# Varying an antibody Fv against a gramicidin synthase carrier domain

An arginine on a helix, next to a leucine and a turn from a phenylalanine, marks this site on the carrier domain of linear gramicidin synthase subunit C from Brevibacillus parabrevis. All structures and binding effects here are computed, not measured.

Target sequence: APRTPTEEMVANIWAQLLSVEKIGVHDDFFERGGHSLLATQAISRLRQAFGVELPLRMLFDHPTTAAISTQIASLL

Starting Fv: VH: QVQLVQSGAEVKKPGASVKVSCKASGYTFTDYFLNWVRQAPGQGLEWMGDIFPGIGETQYDKKFQGRVTMTRDTSISTAYMELSRLRSDDTAVYYCAREEGYNPRFSGLDVWGQGTTVTVSS VL: DIQMTQSPSFLSASVGDRVTITCRASQGISKRLAWYQQKPEKAPKRLIYAADNLQSGVPSRFSGSGSGTEFTLTISSLQPEDFATYYCQQGSSLPSTFGQGTKLEIK

Predicted structure:
């Protein structure tokens, strides 16, 4: 389960984009049905939600809720 | 089947620019990061940057920031790397290489172009 | 930046020998490492990905191991066609970096 506000927001974005009810903190965006088009939408939403310049590559390199949340926190 | 074919060798003078092309075939060009790596004579491999062709987003190594531009034309599945204000130490073989699709543990560069030799001499 | 240090830089060995090349990262990179073989005047060819997964079509005498900061590439029984330079590459953080290379000569 999400442990921080950042993880909660990321998990909610993942769940909406992937059309699933819940996303765990270690669930992988791509293993849960993500693909390149959804990844570009995901990064756009994350940039908007957190006001950070998060590169698309960060999602590919850190695709779980927990991992990308750590990257987002380092940019805040 | 998957193939990256690069433009031919270039000879340039210091201060000029060079633009190397990399034409992709056999896969969905817009779905994979494409990396640019160079190798000076007798030296090792040096990562320069990458591009995600689907949206054209790039990341560059700091040492090339301000001198390198990576672009693509998705209508012909071709990526480009332009390096400006060339110096003699930019003499190298320049490679484009496809990063294998999604892998949480990094898969590396699974397909490489044949390389483009750029010689910068006075 | 993460520095990748290979050892040895140069290695001479006989056909049939077991060869080990080491790559050390300046900070932990989990298993985010690939190994490449490069023959003279050719592009590199990926051998190993994710530290220990053998690329399809690469002979089974090649293997990789390691995690964190120390990684090895092993050739269990050296063949004449294995003459080449070998590189490791980390993909844990940007810029992606390569080891300086290990030139393997077969005697």
């Amino acid at each position: 389960a999400p442990r921080t506000p950042t993880e909660e927001m990321v998990a909610n974005i993942w769940a909406q984009l992937l059309s699933v009810e819940k996303i765990g903190v270690h669930d992988d965006f791509f293993e849960r049905g993500g693909h390149s088009l959804l990844a570009t939408q995901a990064i756009s939403r994350l940039r908007q939600a957190f006001g950070v310049e998060l590169p698309l590559r960060m999602l590919f390199d850190h695709p779980t809720t927990a991992a990308i949340s750590t990257q987002i926190a380092s940019l805040l | 089947q998957v193939q990256l074919v690069q433009s031919g060798a270039e000879v340039k003078k210091p201060g000029a620019s060079v633009k190397v092309s990399c034409k992709a075939s056999g896969y969905t060009f817009t779905d994979y990061f494409l990396n640019w790596v160079r190798q000076a004579p007798g030296q090792g491999l040096e990562w320069m940057g990458d591009i995600f062709p689907g949206i054209g987003e790039t990341q560059y190594d700091k040492k090339f920031q301000g001198r390198v531009t990576m672009t693509r034309d998705t209508s012909i599945s071709t990526a480009y790397m332009e390096l400006s204000r060339l110096r003699s130490d930019d003499t190298a073989v320049y490679y484009c290489a496809r990063e294998e699709g999604y892998n949480p543990r990094f898969s590396g560069l699974d397909v490489w172009g044949q390389g483009t030799t750029v010689t910068v001499s006075s | 930046d993460i520095q990748m240090t290979q050892s040895p830089s140069f290695l001479s060995a006989s056909v049939g020998d077991r060869v080990t090349i080491t790559c050390r990262a300046s900070q932990g990179i989990s298993k985010r490492l690939a190994w490449y073989q490069q023959k003279p005047e050719k592009a590199p060819k990926r051998l190993i990905y994710a530290a220990d997964n053998l690329q399809s079509g690469v002979p089974s005498r090649f293997s990789g191991s390691g995690s964190g900061t120390e990684f090895t590439l092993t050739i269990s029984s050296l063949q004449p066609e294995d003459f080449a330079t070998y590189y490791c590459q980390q993909g844990s953080s940007l810029p992606s970096t390569f080891g300086q290379g290990t030139k393997l000569e077969i005697k």

Numbering runs sequentially along each chain. Initially, heavy-chain D50 and E99 form salt bridges with the arginine, target R57, while heavy-chain F33 and light-chain L94 rest against it. Each step modifies the parent sequence, the best design so far.

## Step 1: heavy-chain D to N at position 31, F to L at 33, F to W at 52

In the parent sequence, D31 grazes target S36, F33 meets target R57 and F60, and F52 covers target S36, L56 and F60. Under this variant, interaction is predicted to be strongly disfavoured. No reliable pose emerges, perhaps because resizing both phenylalanines spoils their fit.

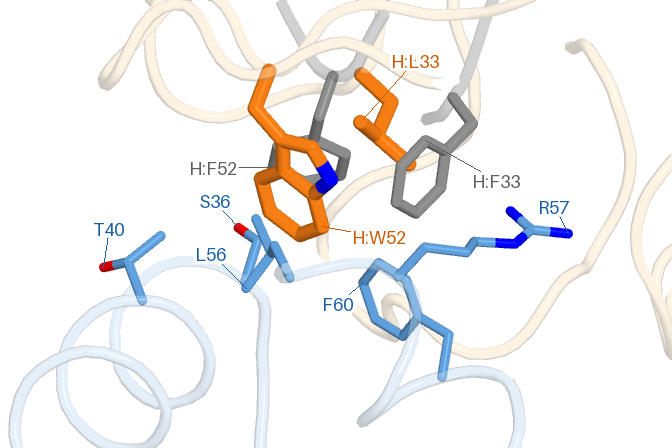
Heavy-chain F to W at 52 and F to L at 33 (old gray, new orange), with target S36, T40, L56, R57 and F60 (blue). The close-ups each come from a single predicted structure, whose polar contacts are dashed; the description keeps to bonds found in a majority of the models.

## Step 2: heavy-chain D to N at position 31, F to R at 33, F to D at 52, I to L at 55

The same positions change, along with I55, which touches target T40 and L56. Upon these substitutions, the modelled complex forms far less readily. Its geometry is uncertain, but charges probably suit this hydrophobic patch poorly.

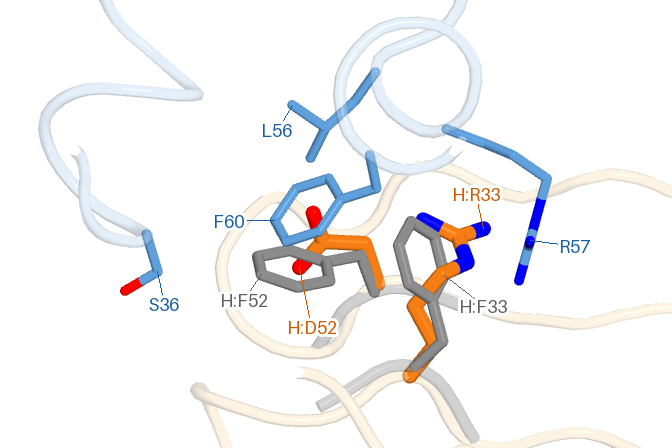
Heavy-chain F to R at 33 and F to D at 52, overlaid on the parent pose with target S36, L56, R57 and F60.

## Step 3: heavy-chain D to T at position 31, F to H at 52, E to W at 57

Besides D31 and F52, this replaces E57, which pairs with target R47 and hydrogen-bonds to the target L56 backbone. For predicted binding, the combination is highly detrimental. The Fv finds no dependable placement, possibly in part because tryptophan cannot supply that salt bridge.

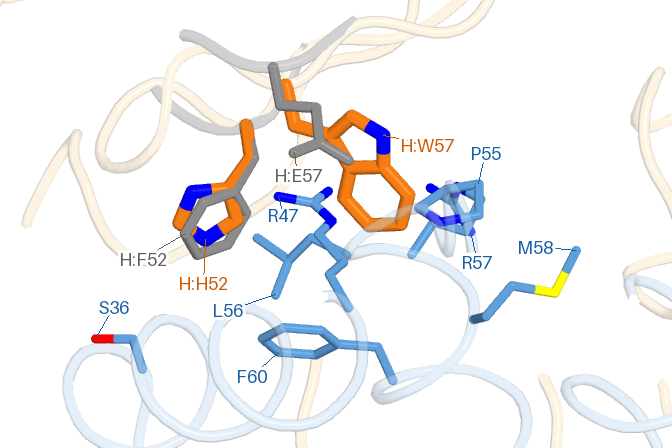
Heavy-chain E to W at 57 and F to H at 52, overlaid on the parent pose near target S36, R47 and L56.

## Step 4: heavy-chain D to L at position 31, G to I at 101, P to G at 104, R to K at 105

D31 and P104 only brush target S36 and D28, respectively; G101 and R105 lack steady contacts. Set against the parent sequence, the variant shows superior predicted binding and is carried forward.

L31 now lies against target L37 and makes a backbone hydrogen bond to target S36, while I101 reaches target F60. G104 and K105 touch the target only lightly, and light-chain R32 gains a salt bridge with target D61. Added hydrophobic contact plausibly helps, though no substitution is tested alone.

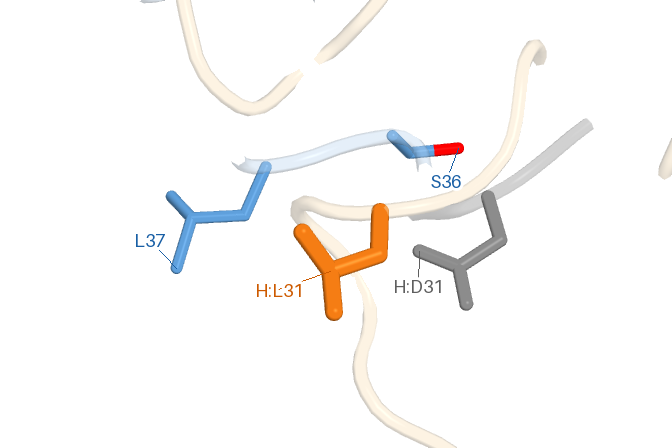
Heavy-chain D to L at 31, with target S36 and L37.

## Step 5: heavy-chain F to W at position 33, I to W at 55, G to M at 104

F33 sits against target L56, R57 and F60, and I55 against target T40 and L56; G104 skims target F30 and F60. If these substitutions are introduced, the computed verdict is severe impairment. No trustworthy pose results, suggesting too little room for three larger side chains.

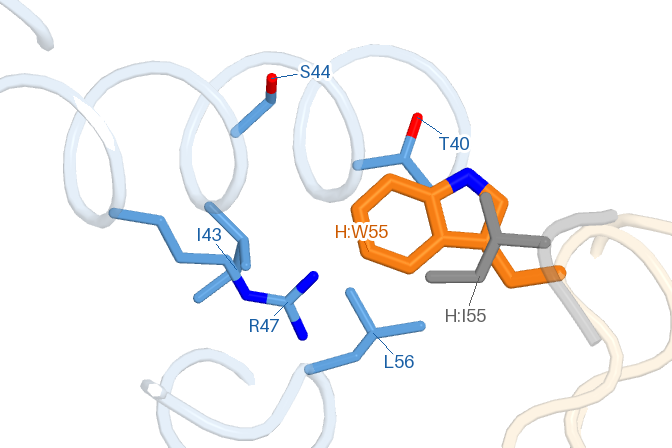
Heavy-chain I to W at 55, with target T40, I43, S44, R47 and L56.

## Step 6: heavy-chain L to I at position 31, F to L at 33, G to L at 104; light-chain R to K at 32

Heavy-chain L31, F33 and G104 make the contacts just described, and light-chain R32 holds target D61 and the F60 backbone. Under this variant, interaction is expected to be heavily disfavoured. The complex is unresolved; losing the F33 ring is one possible cause, as in step 1.

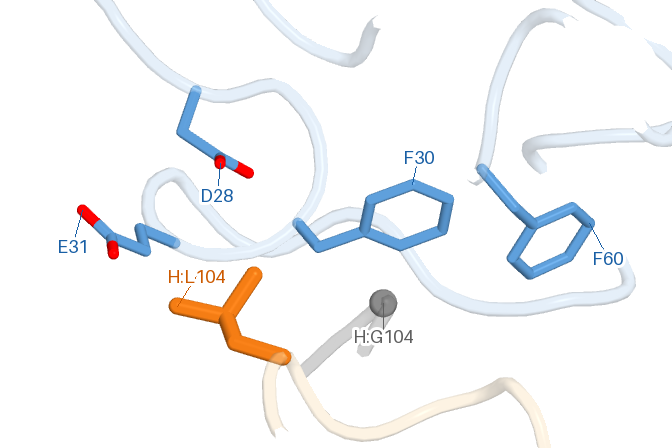
Heavy-chain G to L at 104, overlaid on the parent pose with target D28, F30, E31 and F60.

## Step 7: heavy-chain Q to F at position 59, G to Y at 104

Q59 grazes target P55, and G104 grazes target F30 and F60. Upon substitution, the modelled complex forms less readily. Y104 meets target F30 and H35, but F59 finds no steady partner. Heavy-chain F52 loses target S36 and light-chain R32 loses its hydrogen bond to target F60, so the new contacts may come at the expense of better ones.

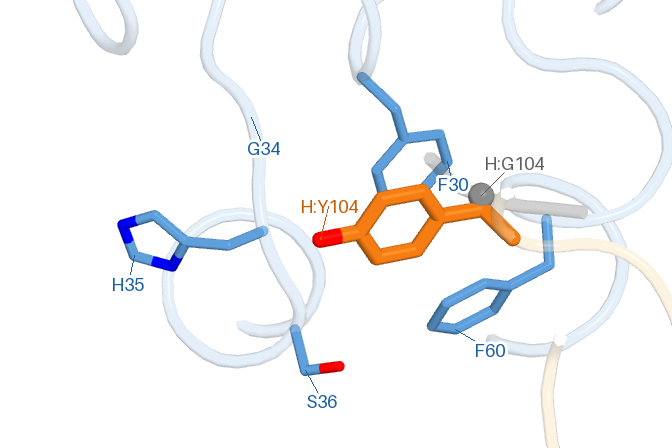
Heavy-chain G to Y at 104, with target F30, G34, H35, S36 and F60.

## Step 8: heavy-chain F to R at position 33, I to V at 55

Both old residues touch target L56, with F33 also against target R57 and F60. As far as predicted binding goes, the pair is very detrimental. No pose is convincing; an arginine facing target R57 may be repelled, and valine offers less surface.

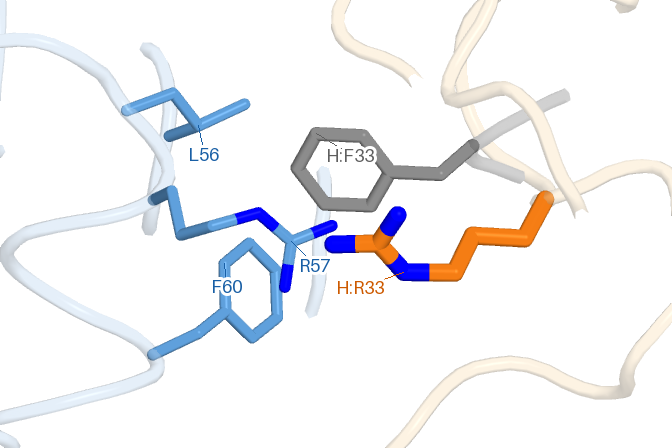
Heavy-chain F to R at 33, with target L56, R57 and F60.

## Step 9: heavy-chain F to L at position 106; light-chain G to N at 91

F106 has no lasting contact, and G91 just reaches target D61. Compared with the parent sequence, computed binding is superior, and both substitutions are kept.

L106 settles against target R57 and F60, and N91 makes a backbone hydrogen bond with target R57, although heavy-chain I55 leaves target L56. The smaller leucine may fit where a rigid ring cannot.

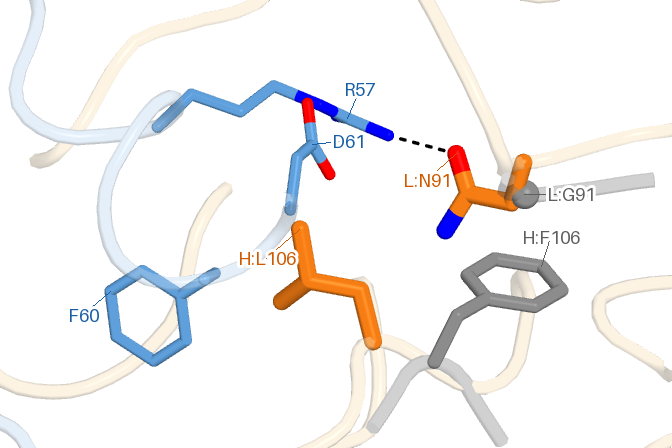
Heavy-chain F to L at 106 and light-chain G to N at 91, with target R57, F60 and D61.

## Step 10: heavy-chain F to Q at position 33, L to E at 106

F33 and L106 both press on target R57 and F60. With these substitutions, the predicted verdict is major impairment. No reliable structure emerges. Glutamate might seem a natural partner for arginine, but this spot probably needs nonpolar cover.

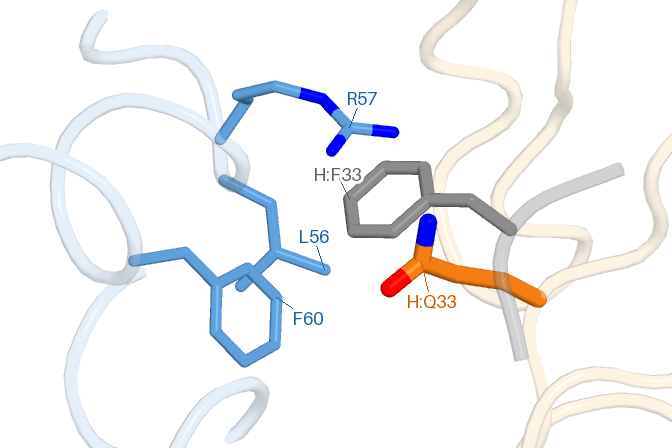
Heavy-chain F to Q at 33, with target L56, R57 and F60.

## Step 11: heavy-chain G to P at position 104, K to R at 105, L to F at 106

G104 skims target F30 and F60, K105 now pairs with target D28, and L106 contacts target R57 and F60. Under this return to the starting residues, modelled interaction is strongly disfavoured.

P104 sits more firmly on target F30 and F60, and R105 bridges target D28 and E31. However, F106 disengages and light-chain N91 loses its hydrogen bond. Contacts around target R57 seem to outweigh an extra peripheral salt bridge.

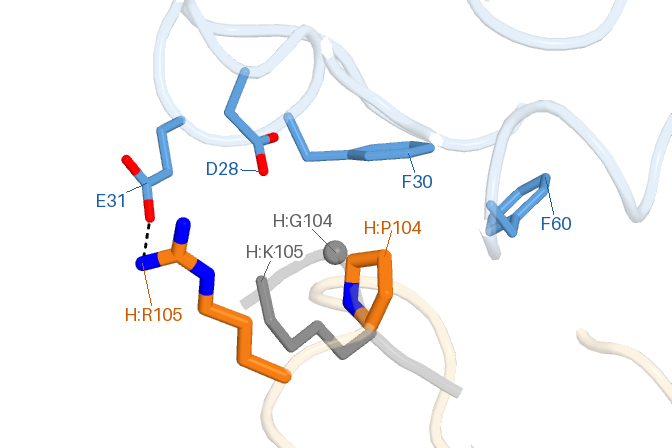
Heavy-chain G to P at 104 and K to R at 105, with target D28, F30, E31 and F60.

## Step 12: heavy-chain D to Y at position 50, E to D at 57, Q to G at 59

D50 pairs with target R57, E57 pairs with target R47, and Q59 brushes target P55. Upon these changes, the complex is predicted to form less readily. D57 preserves the salt bridge and backbone hydrogen bond, but Y50 hardly reaches target R57 and G59 has no steady contact. The lost charge pair at 50 is a plausible cause.

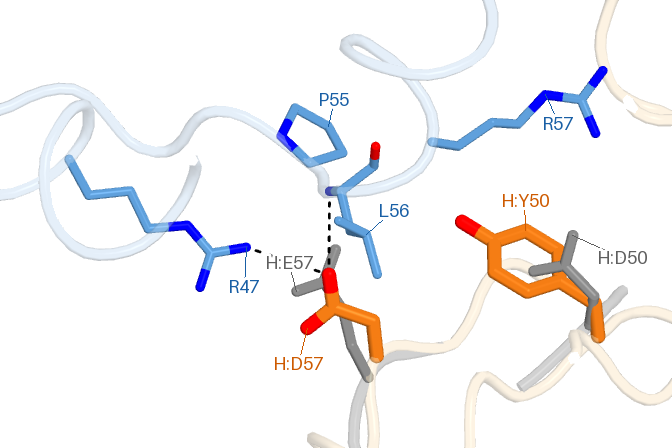
Heavy-chain E to D at 57 and D to Y at 50, with target R47, P55, L56 and R57.

## Step 13: light-chain R to K at position 32, S to A at 92, S to K at 93

R32 forms a salt bridge with target D61 and hydrogen-bonds to the target F60 backbone; both serines graze target D61. For predicted binding, the trio is beneficial, and it joins the parent sequence. K32 and A92 only brush target D61, and K93 has no steady partner. These contacts do not explain the gain.

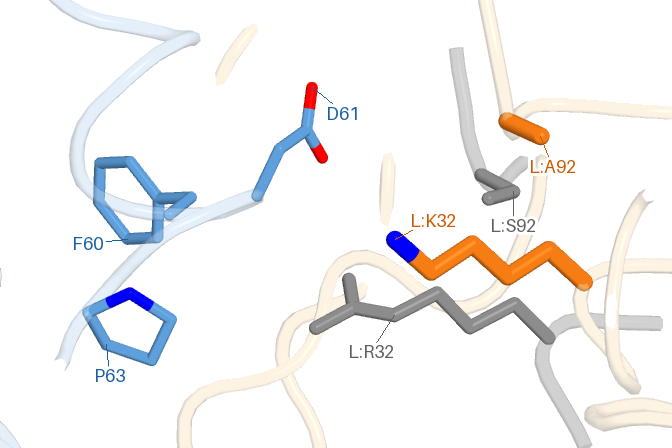
Light-chain R to K at 32 and S to A at 92, with target F60, D61 and P63.

## Step 14: heavy-chain N to V at position 103, S to L at 107; light-chain N to S at 53

None of the old residues touches the target steadily. Set against the parent sequence, this variant has superior modelled binding and replaces it. Only V103 makes contact, against target F30 and E31. That packing may help, even as heavy-chain E99 loses its salt bridge with target R57.

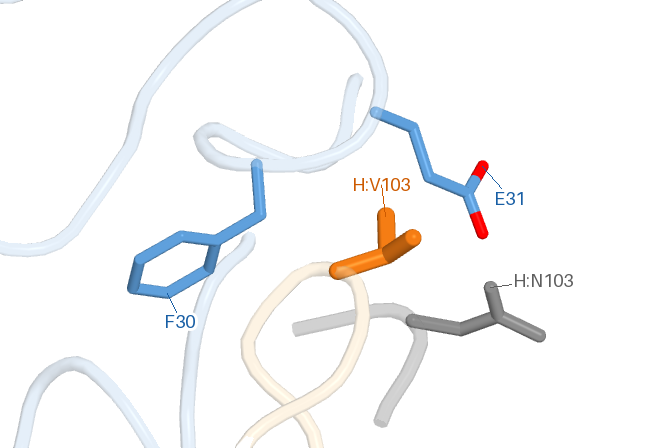
Heavy-chain N to V at 103, with target F30 and E31.

## Step 15: heavy-chain F to M at position 52, E to R at 57

F52 rests on target T40 and L56, while E57 engages target R47, P55 and L56. If both are replaced, the computed verdict is severe impairment. The pose is undetermined; charge reversal opposite target R47 probably contributes, as may the missing ring.

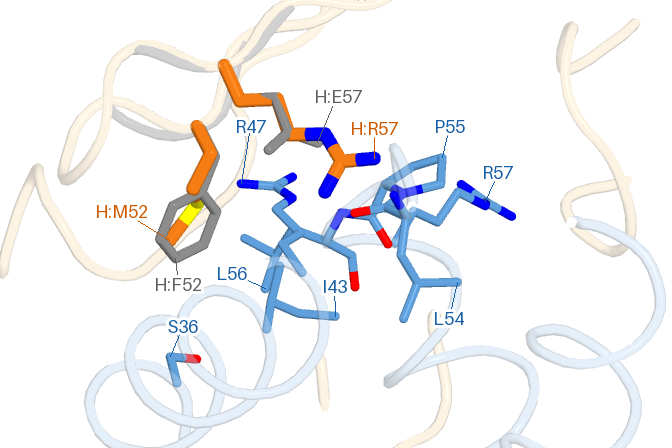
Heavy-chain E to R at 57 and F to M at 52, overlaid on the parent pose near target R47, P55 and L56.

## Step 16: heavy-chain V to N at position 103, G to P at 104; light-chain N to Q at 91

V103 contacts target F30 and E31, G104 skims target F30 and F60, and N91 hydrogen-bonds with target R57. Under this variant, interaction is predicted to be greatly disfavoured.

The pose shifts, N103 and Q91 disengage, and heavy-chain L106 leaves target F60. Heavy-chain D50 and E99 regain salt bridges with target R57, apparently too little to compensate.

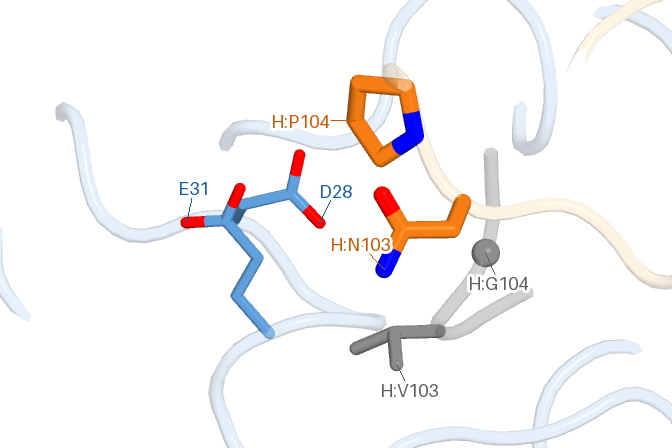
Heavy-chain G to P at 104 and V to N at 103, with the parent overlaid on the new pose near target D28 and E31.

## The resulting design and what the target wants

The best design comes from step 14 and carries the substitutions of steps 4, 9, 13 and 14. It is predicted to bind far better than the start, with a confidently modelled interface.

Final Fv: VH: QVQLVQSGAEVKKPGASVKVSCKASGYTFTLYFLNWVRQAPGQGLEWMGDIFPGIGETQYDKKFQGRVTMTRDTSISTAYMELSRLRSDDTAVYYCAREEIYVGKLLGLDVWGQGTTVTVSS VL: DIQMTQSPSFLSASVGDRVTITCRASQGISKKLAWYQQKPEKAPKRLIYAADSLQSGVPSRFSGSGSGTEFTLTISSLQPEDFATYYCQQNAKLPSTFGQGTKLEIK

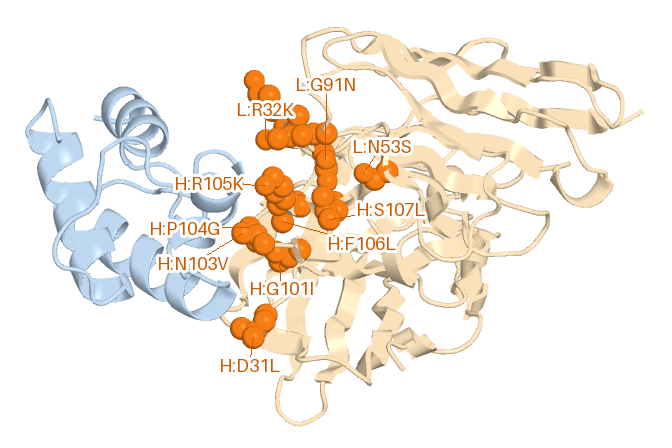
The final complex, with the target pale blue, the binder pale orange and side chains that differ from the start as orange spheres.

The predictions favour hydrophobic cover around target L56, R57 and F60, supplied by heavy-chain F33, F52, I55, I101 and L106 and light-chain L94. Aliphatic heavy-chain L31 and V103 extend it to target L37 and F30. The favoured polar anchors are an acid at heavy-chain 57, facing target R47, and light-chain N91, hydrogen-bonded with target R57.

They argue against replacing heavy-chain F33 or F52, putting charges into the hydrophobic patch, enlarging heavy-chain G104, or trading packing for extra salt bridges. Because substitutions always come in groups here, each positional preference remains an inference.